A tyrosine on a helix stands out from the acidic and aliphatic side chains of this site on an ASCH domain-containing protein from Bacillota. The binder is a nanobody. Every structure and outcome here comes from computation, and no affinity has been measured.

Target: MKVLTIKQPWATLIMQGDKRFEFRSWQTKYRGDLLIHAGKGIDKEAMKRLAKYIPKDMPSGKILGKVTLVDCIKCDDDFKGKCLKENKDVYAKSTFIEKFAWQLENAEVFDEPIDAKGKLSLWEYDI

Starting nanobody: QVQLQESGGGLVQAGGSLRLSCAASGYDFSKYPMGWYRQAPGKEREFVAAIRGLGRTRYADSVKGRFTISRDNAKNTVYLQMNSLKPEDTAVYYCAAVVTLDGVMRRYWGQGTQVTVSS

This is the structural model for those sequences.
Amino acid sequence: MKVLTIKQPWATLIMQGDKRFEFRSWQTKYRGDLLIHAGKGIDKEAMKRLAKYIPKDMPSGKILGKVTLVDCIKCDDDFKGKCLKENKDVYAKSTFIEKFAWQLENAEVFDEPIDAKGKLSLWEYDI
Amino acid sequence: QVQLQESGGGLVQAGGSLRLSCAASGYDFSKYPMGWYRQAPGKEREFVAAIRGLGRTRYADSVKGRFTISRDNAKNTVYLQMNSLKPEDTAVYYCAAVVTLDGVMRRYWGQGTQVTVSS
């Protein structure tokens, strides 16, 4: 199954339903089930900005669950405006440096997170 | 222990209104999104509405303009105001949250409350 490694707190926010768009410099034709892996990296600026909205302790180095990748959207000014209206705290201006938004839906948290090392881009894990 | 308890379901005629409540305990309620889901007999559970800890709301297309989700963080309670009810809204309604305690992320469900909309 395809896996995407994401820094905290973003992996947690995706699985909690607070973040529907993951931004990347590259797009994919893949659609369907996508495992969300929380990497060991953290976004320190996001941790500060979002501190009152996120858990103090978050999983790290683990596959948390799955989402459905339903679209890849080129980021234009109209799309940036939609993201800011949806959540101006999650989607800061620096988010829109990236060219593509991966639309994620139907987050499903596993009962048991899976220990795994993160890898670049879309990678495979035998689930 | 995370616990979610729904209330406010019942029998109502089409065009009527109901207000559901979900009392939450065992976690820092204000930090987490809350959602409502429903399951009609013989169907899969479907998304209805969500409200985030940041105050933003989201609705399924089938309920937009008729249902309103809200929260009272002082009472650890989320509400679903359901107006202009239709027979197709008949279902068991569940509240839900994804909560992380001590680094463990889990989805929690309430027990559900029955809503029946008669013609």

Numbering runs sequentially along each chain, and all substitutions are in the binder. Each trial modifies the incumbent, the best design so far. Initially, CDR1 lies against target Gln16, Asp18, Lys52 and Pro55, CDR2 reaches target Tyr53 and Glu86, and CDR3 covers target Met15 and Val109.

## Trial 1

Tyrosine 32 to serine with proline 33 to tyrosine is predicted to be neutral. Ser32 gives up target Gln16 and Pro55, while Tyr33 keeps target Gln16 but loses Asp18. Contacts also shift elsewhere, and a new salt bridge from binder Arg106 to target Glu112 may offset the losses.

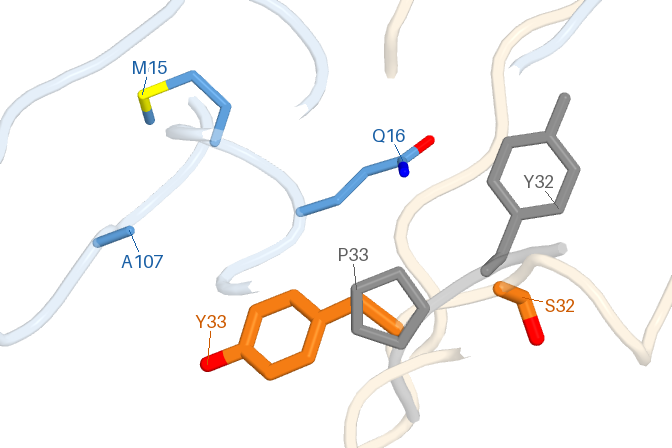
Tyrosine 32 to serine and proline 33 to tyrosine near target Met15 and Gln16, with the old binder laid onto the new pose (old side chains gray, new orange, target blue). These views use one predicted model apiece and draw its polar contacts as dashes; the text follows the consensus of the predictions, so the two can differ.

## Trial 2

Arginine 52 to tyrosine and arginine 56 to methionine leave predicted affinity about level. Position 52 trades target Asn87 for Gln16, Gly17 and Asp18. Met56 still touches target Glu86 but cannot make arginine's hydrogen bonds to the backbone, so gains and losses may cancel.

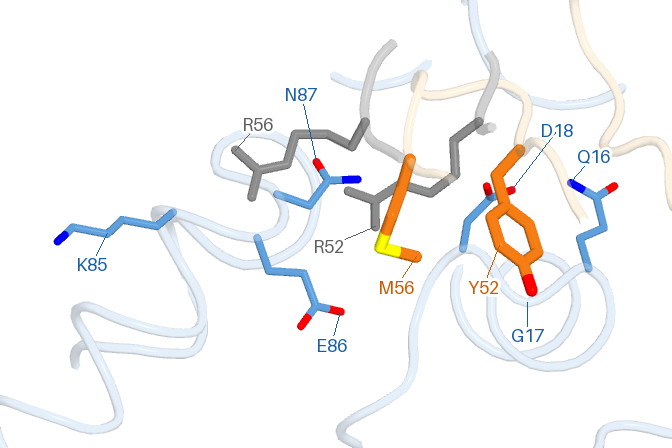
Arginine 52 to tyrosine and arginine 56 to methionine, with target Asp18 and Glu86.

## Trial 3

Lysine 31 to aspartate plus threonine 100 to serine brings a large predicted loss. In the incumbent, Lys31 meets target Lys52 and hydrogen-bonds to the Ile54 backbone, while Thr100 rests on target Pro55. The variant cannot be placed reliably, and either substitution could be responsible.

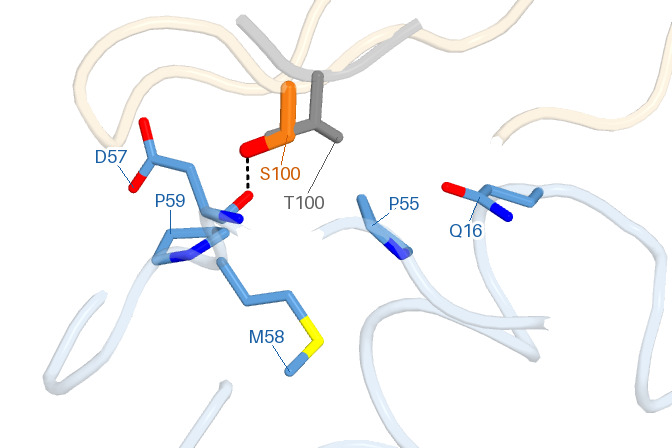
Threonine 100 to serine beside target Pro55 and Met58.

## Trial 4

With proline 33 to leucine and valine 98 to phenylalanine, predicted affinity falls sharply. Both original residues lie against target Gln16, and no dependable pose remains. Crowding is plausible, perhaps at 98, since position 33 accepts a bulky tyrosine in trial 1.

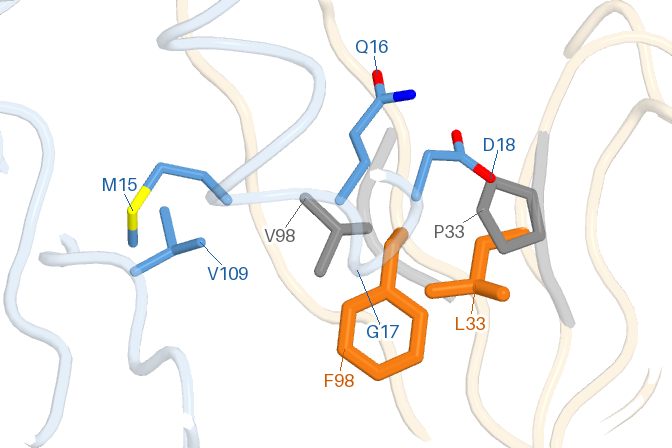
Proline 33 to leucine and valine 98 to phenylalanine, laid onto the earlier pose near target Gln16 and Val109.

## Trial 5

Aspartate 102 to arginine with methionine 105 to serine is computed to be strongly unfavorable. Removing Asp102 should ease repulsion from target Asp57, yet the pose becomes uncertain. Met105 fills a largely hydrophobic patch of target Thr12, Met15, Leu64 and Val109, which small, polar serine probably cannot cover.

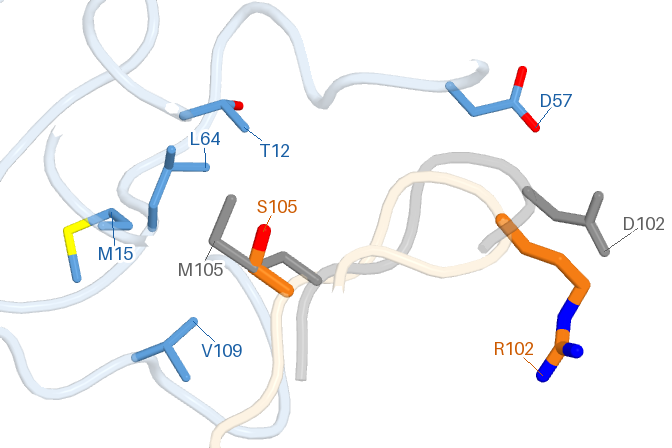
Aspartate 102 to arginine and methionine 105 to serine, with target Asp57, Met15 and Leu64.

## Trial 6

Tyrosine 32 to asparagine with methionine 105 to tyrosine ranks lower. The variant has no trustworthy placement. Asparagine removes a ring from target Gln16 and Pro55, and a rigid tyrosine may fit the hydrophobic patch less well than flexible methionine.

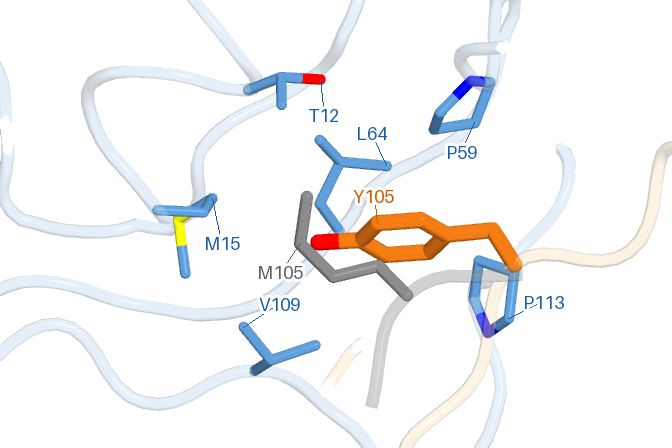
Methionine 105 to tyrosine among target Thr12, Met15, Leu64 and Val109.

## Trial 7

With leucine 54 to phenylalanine and arginine 107 to lysine, predicted affinity rises, and this design becomes the incumbent. Phe54 meets target Tyr53, as leucine does. Lys107 loses a hydrogen bond to the backbone of target Ala107 and only grazes Val109. Aromatic packing may help, but the contacts do not clearly explain the gain.

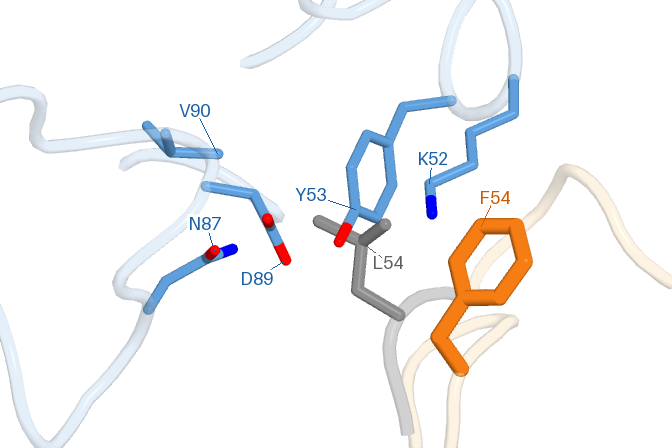
Leucine 54 to phenylalanine near target Tyr53 and Val90.

## Trial 8

Arginine 56 to aspartate with threonine 100 to methionine is predicted to be strongly deleterious. The binding geometry is unresolved. Aspartate would put a negative charge where arginine touches target Glu86, and methionine may be too long for threonine's place on target Pro55.

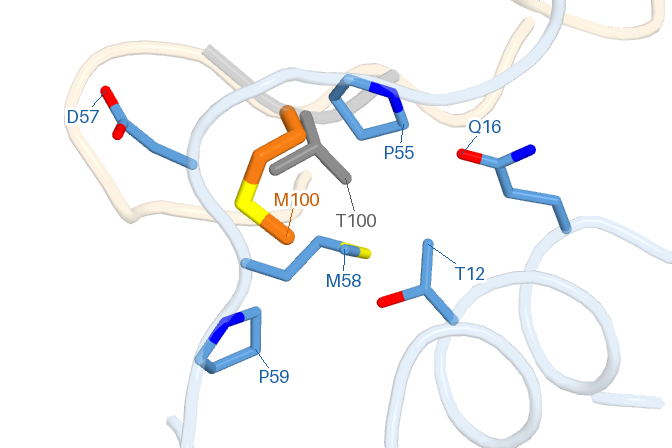
Threonine 100 to methionine near target Pro55 and Met58.

## Trial 9

Arginine 58 to asparagine plus threonine 100 to aspartate ranks far lower. Although a positive charge near target Arg20 disappears, no reliable complex emerges. A carboxylate against target Pro55, near Asp57, may cost more than that relief provides.

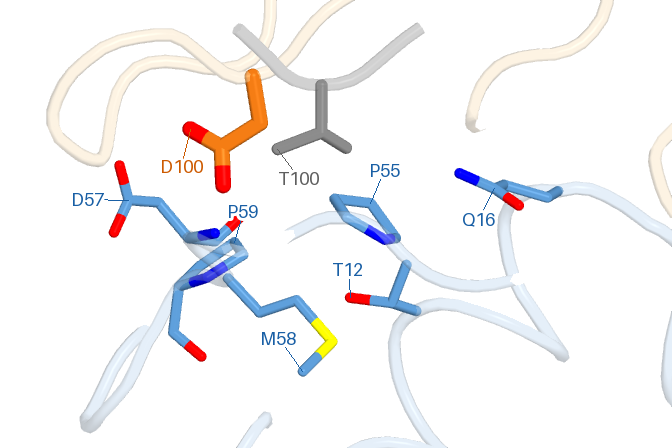
Threonine 100 to aspartate near target Pro55 and Asp57.

## Trial 10

Lysine 31 to glutamine and phenylalanine 54 to tryptophan make little predicted difference, so the incumbent stays. Trp54 extends beyond target Tyr53 to Asp18 and Val90, while Gln31 loses the hydrogen bond to target Ile54. The broader ring may compensate for the looser CDR1 contact.

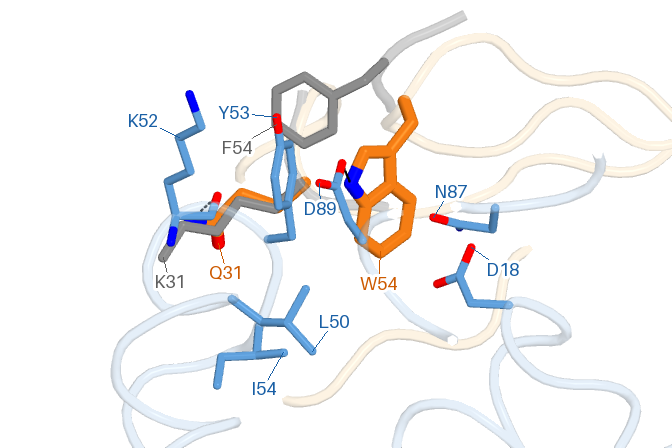
Lysine 31 to glutamine and phenylalanine 54 to tryptophan, with target Asp18, Tyr53 and Ile54.

## Trial 11

Lysine 31 to glutamine, now with arginine 52 to methionine, is computed to be neutral. Gln31 settles against target Tyr53, and Met52 exchanges the incumbent's salt bridge to target Asp18 for contact with Gly17. Neither positive charge appears essential.

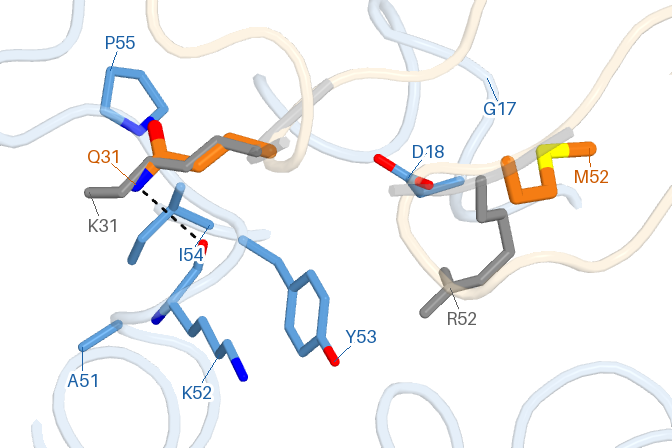
Lysine 31 to glutamine and arginine 52 to methionine, with target Gly17, Asp18 and Tyr53.

## Trial 12

Proline 33 to glutamate with arginine 52 to lysine gives a large predicted loss. Both incumbent residues contact target Asp18, and the variant's placement is uncertain. Lysine preserves the charge, so suspicion falls on glutamate, which would set one acid beside another.

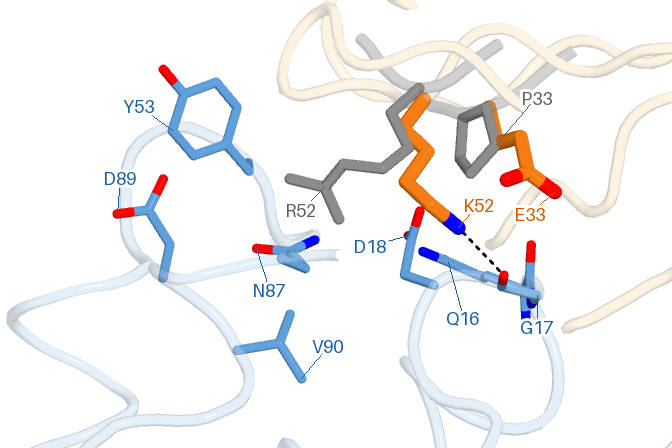
Proline 33 to glutamate and arginine 52 to lysine near target Gln16 and Asp18.

## Trial 13

After phenylalanine 54 to asparagine and methionine 105 to serine, predicted affinity falls steeply. No convincing pose survives. The pair removes nonpolar surface from both target Tyr53 and the patch around Met15, and either loss could matter.

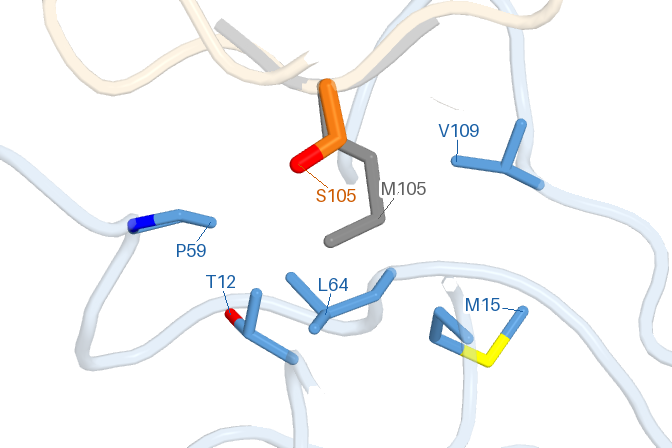
Methionine 105 to serine facing target Met15, Leu64 and Val109.

## Trial 14

Phenylalanine 54 to leucine with threonine 100 to arginine is computed to be highly unfavorable. The complex is poorly defined. Leucine already sits against target Tyr53 in the starting design, so a long, charged arginine at target Pro55 is the likelier cause.

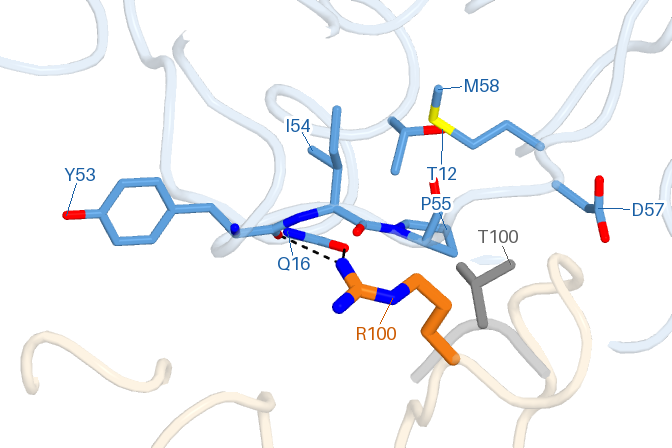
Threonine 100 to arginine near target Pro55 and Asp57.

## Trial 15

Lysine 31 to isoleucine with threonine 100 to isoleucine yields a predicted gain, and both are carried forward. Ile31 loses the hydrogen bond to target Ile54 and only brushes the surface. Ile100 keeps target Pro55 and adds Thr12 and Met58. Backbone hydrogen bonds also appear from binder Val98 and Gly103 to target Gln16 and Asp57, respectively. Isoleucine retains threonine's beta branch, absent from serine, methionine, aspartate and arginine, while adding nonpolar surface. That may explain the gain, though neither substitution is tested alone.

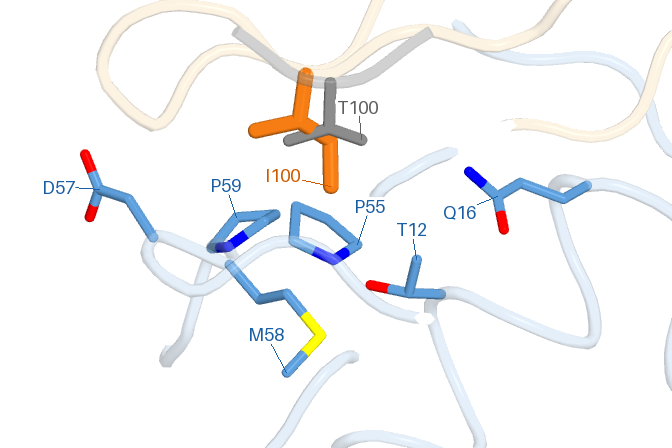
Threonine 100 to isoleucine among target Thr12, Pro55 and Met58.

## Trial 16

Proline 33 to glutamate with arginine 106 to histidine ranks far below the incumbent. Its pose cannot be assigned with confidence. Arg106 only skims the target, whereas Pro33 lies against target Gln16 and Asp18, again suggesting that glutamate is repelled there.

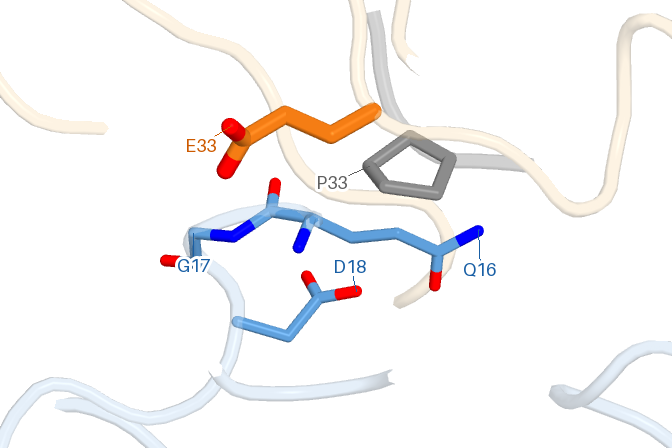
Proline 33 to glutamate beside target Gln16, Gly17 and Asp18.

## Trial 17

Arginine 52 to threonine with aspartate 102 to arginine is predicted to be strongly beneficial, giving a new incumbent. Thr52 replaces the salt bridge to target Asp18 with a hydrogen bond and lies against Gly17. Position 102 stays in marginal contact with target Asp57, now with a complementary charge.

The pose shifts: binder Tyr37 gains a hydrogen bond to target Glu108, and binder Arg58 moves away from target Arg20. The shorter threonine may permit this reseating, but the two contributions cannot be separated. Arg102's presence here also points to Ser105 as the problem in trial 5.

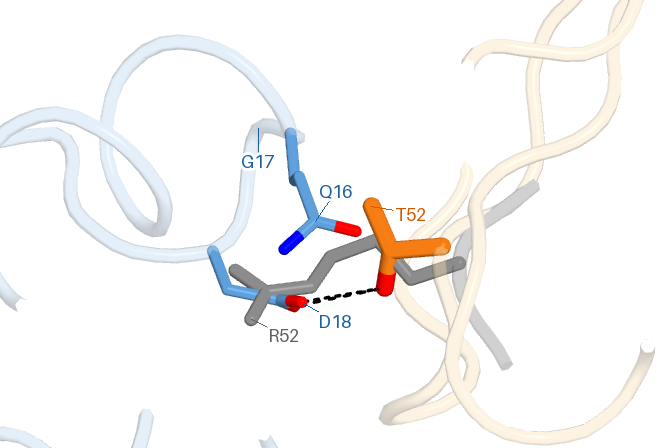
Arginine 52 to threonine near target Gly17 and Asp18, with the old binder laid onto the new pose.

## Trial 18

Glycine 53 to alanine and arginine 56 to threonine produce a large predicted loss. Gly53 grazes target Asp18 and Arg56 forms a salt bridge with target Glu86, but neither replacement holds a steady contact. Binder Tyr37 also loses target Glu108, suggesting that the disruption spreads beyond CDR2.

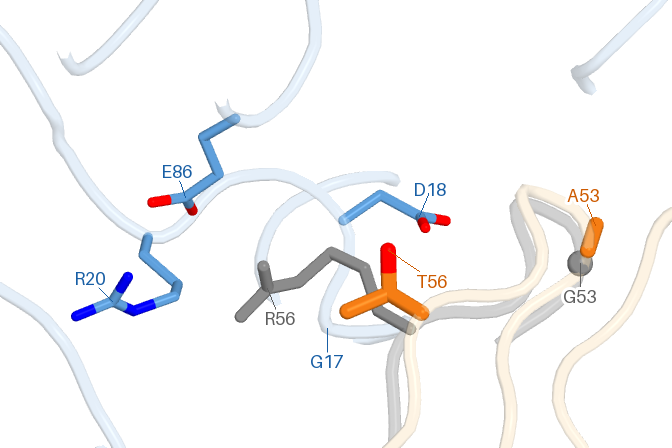
Glycine 53 to alanine and arginine 56 to threonine, with target Asp18, Arg20 and Glu86.

## The resulting design

The trial 17 design is the overall best, ranking far above the start with a confidently predicted interface. It carries Ile31, Thr52, Phe54, Ile100, Arg102 and Lys107.

Final nanobody: QVQLQESGGGLVQAGGSLRLSCAASGYDFSIYPMGWYRQAPGKEREFVAAITGFGRTRYADSVKGRFTISRDNAKNTVYLQMNSLKPEDTAVYYCAAVVILRGVMRKYWGQGTQVTVSS

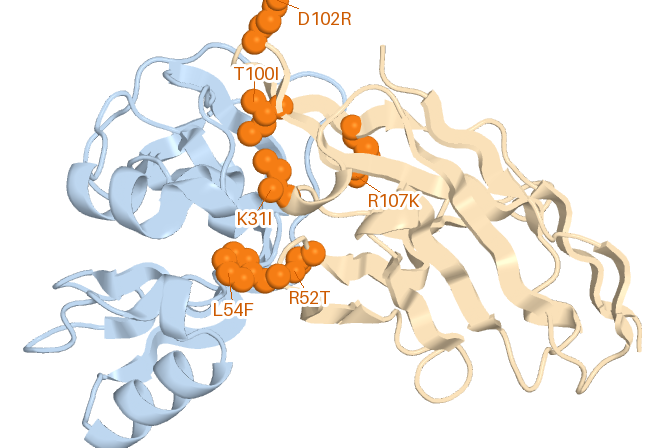
The final complex, with the target pale blue, the binder pale orange and side chains that differ from the start as orange spheres.

## What the target wants

The predictions favor three nonpolar anchors on the binder: flexible Met105 on target Thr12, Met15, Leu64 and Val109; beta-branched Ile100 on target Pro55 and Met58; and an aromatic residue at 54 against target Tyr53.

Around these, they favor a small hydrogen-bonding residue at 52 for target Asp18, and positive charges facing the other acids. Binder Arg56 pairs with target Glu86, binder Arg58 and Lys107 with target Glu108, and binder Arg106 with target Glu112. Framework Tyr37 and Trp109 add hydrogen bonds to target Glu108 and Asp111, respectively.

Designs rank lower with acids at binder positions 33, 56 or 100, with serine or tyrosine at 105, or without a beta branch at 100, while position 31 is more permissive. Because every trial pairs two substitutions, each single-position preference remains an inference.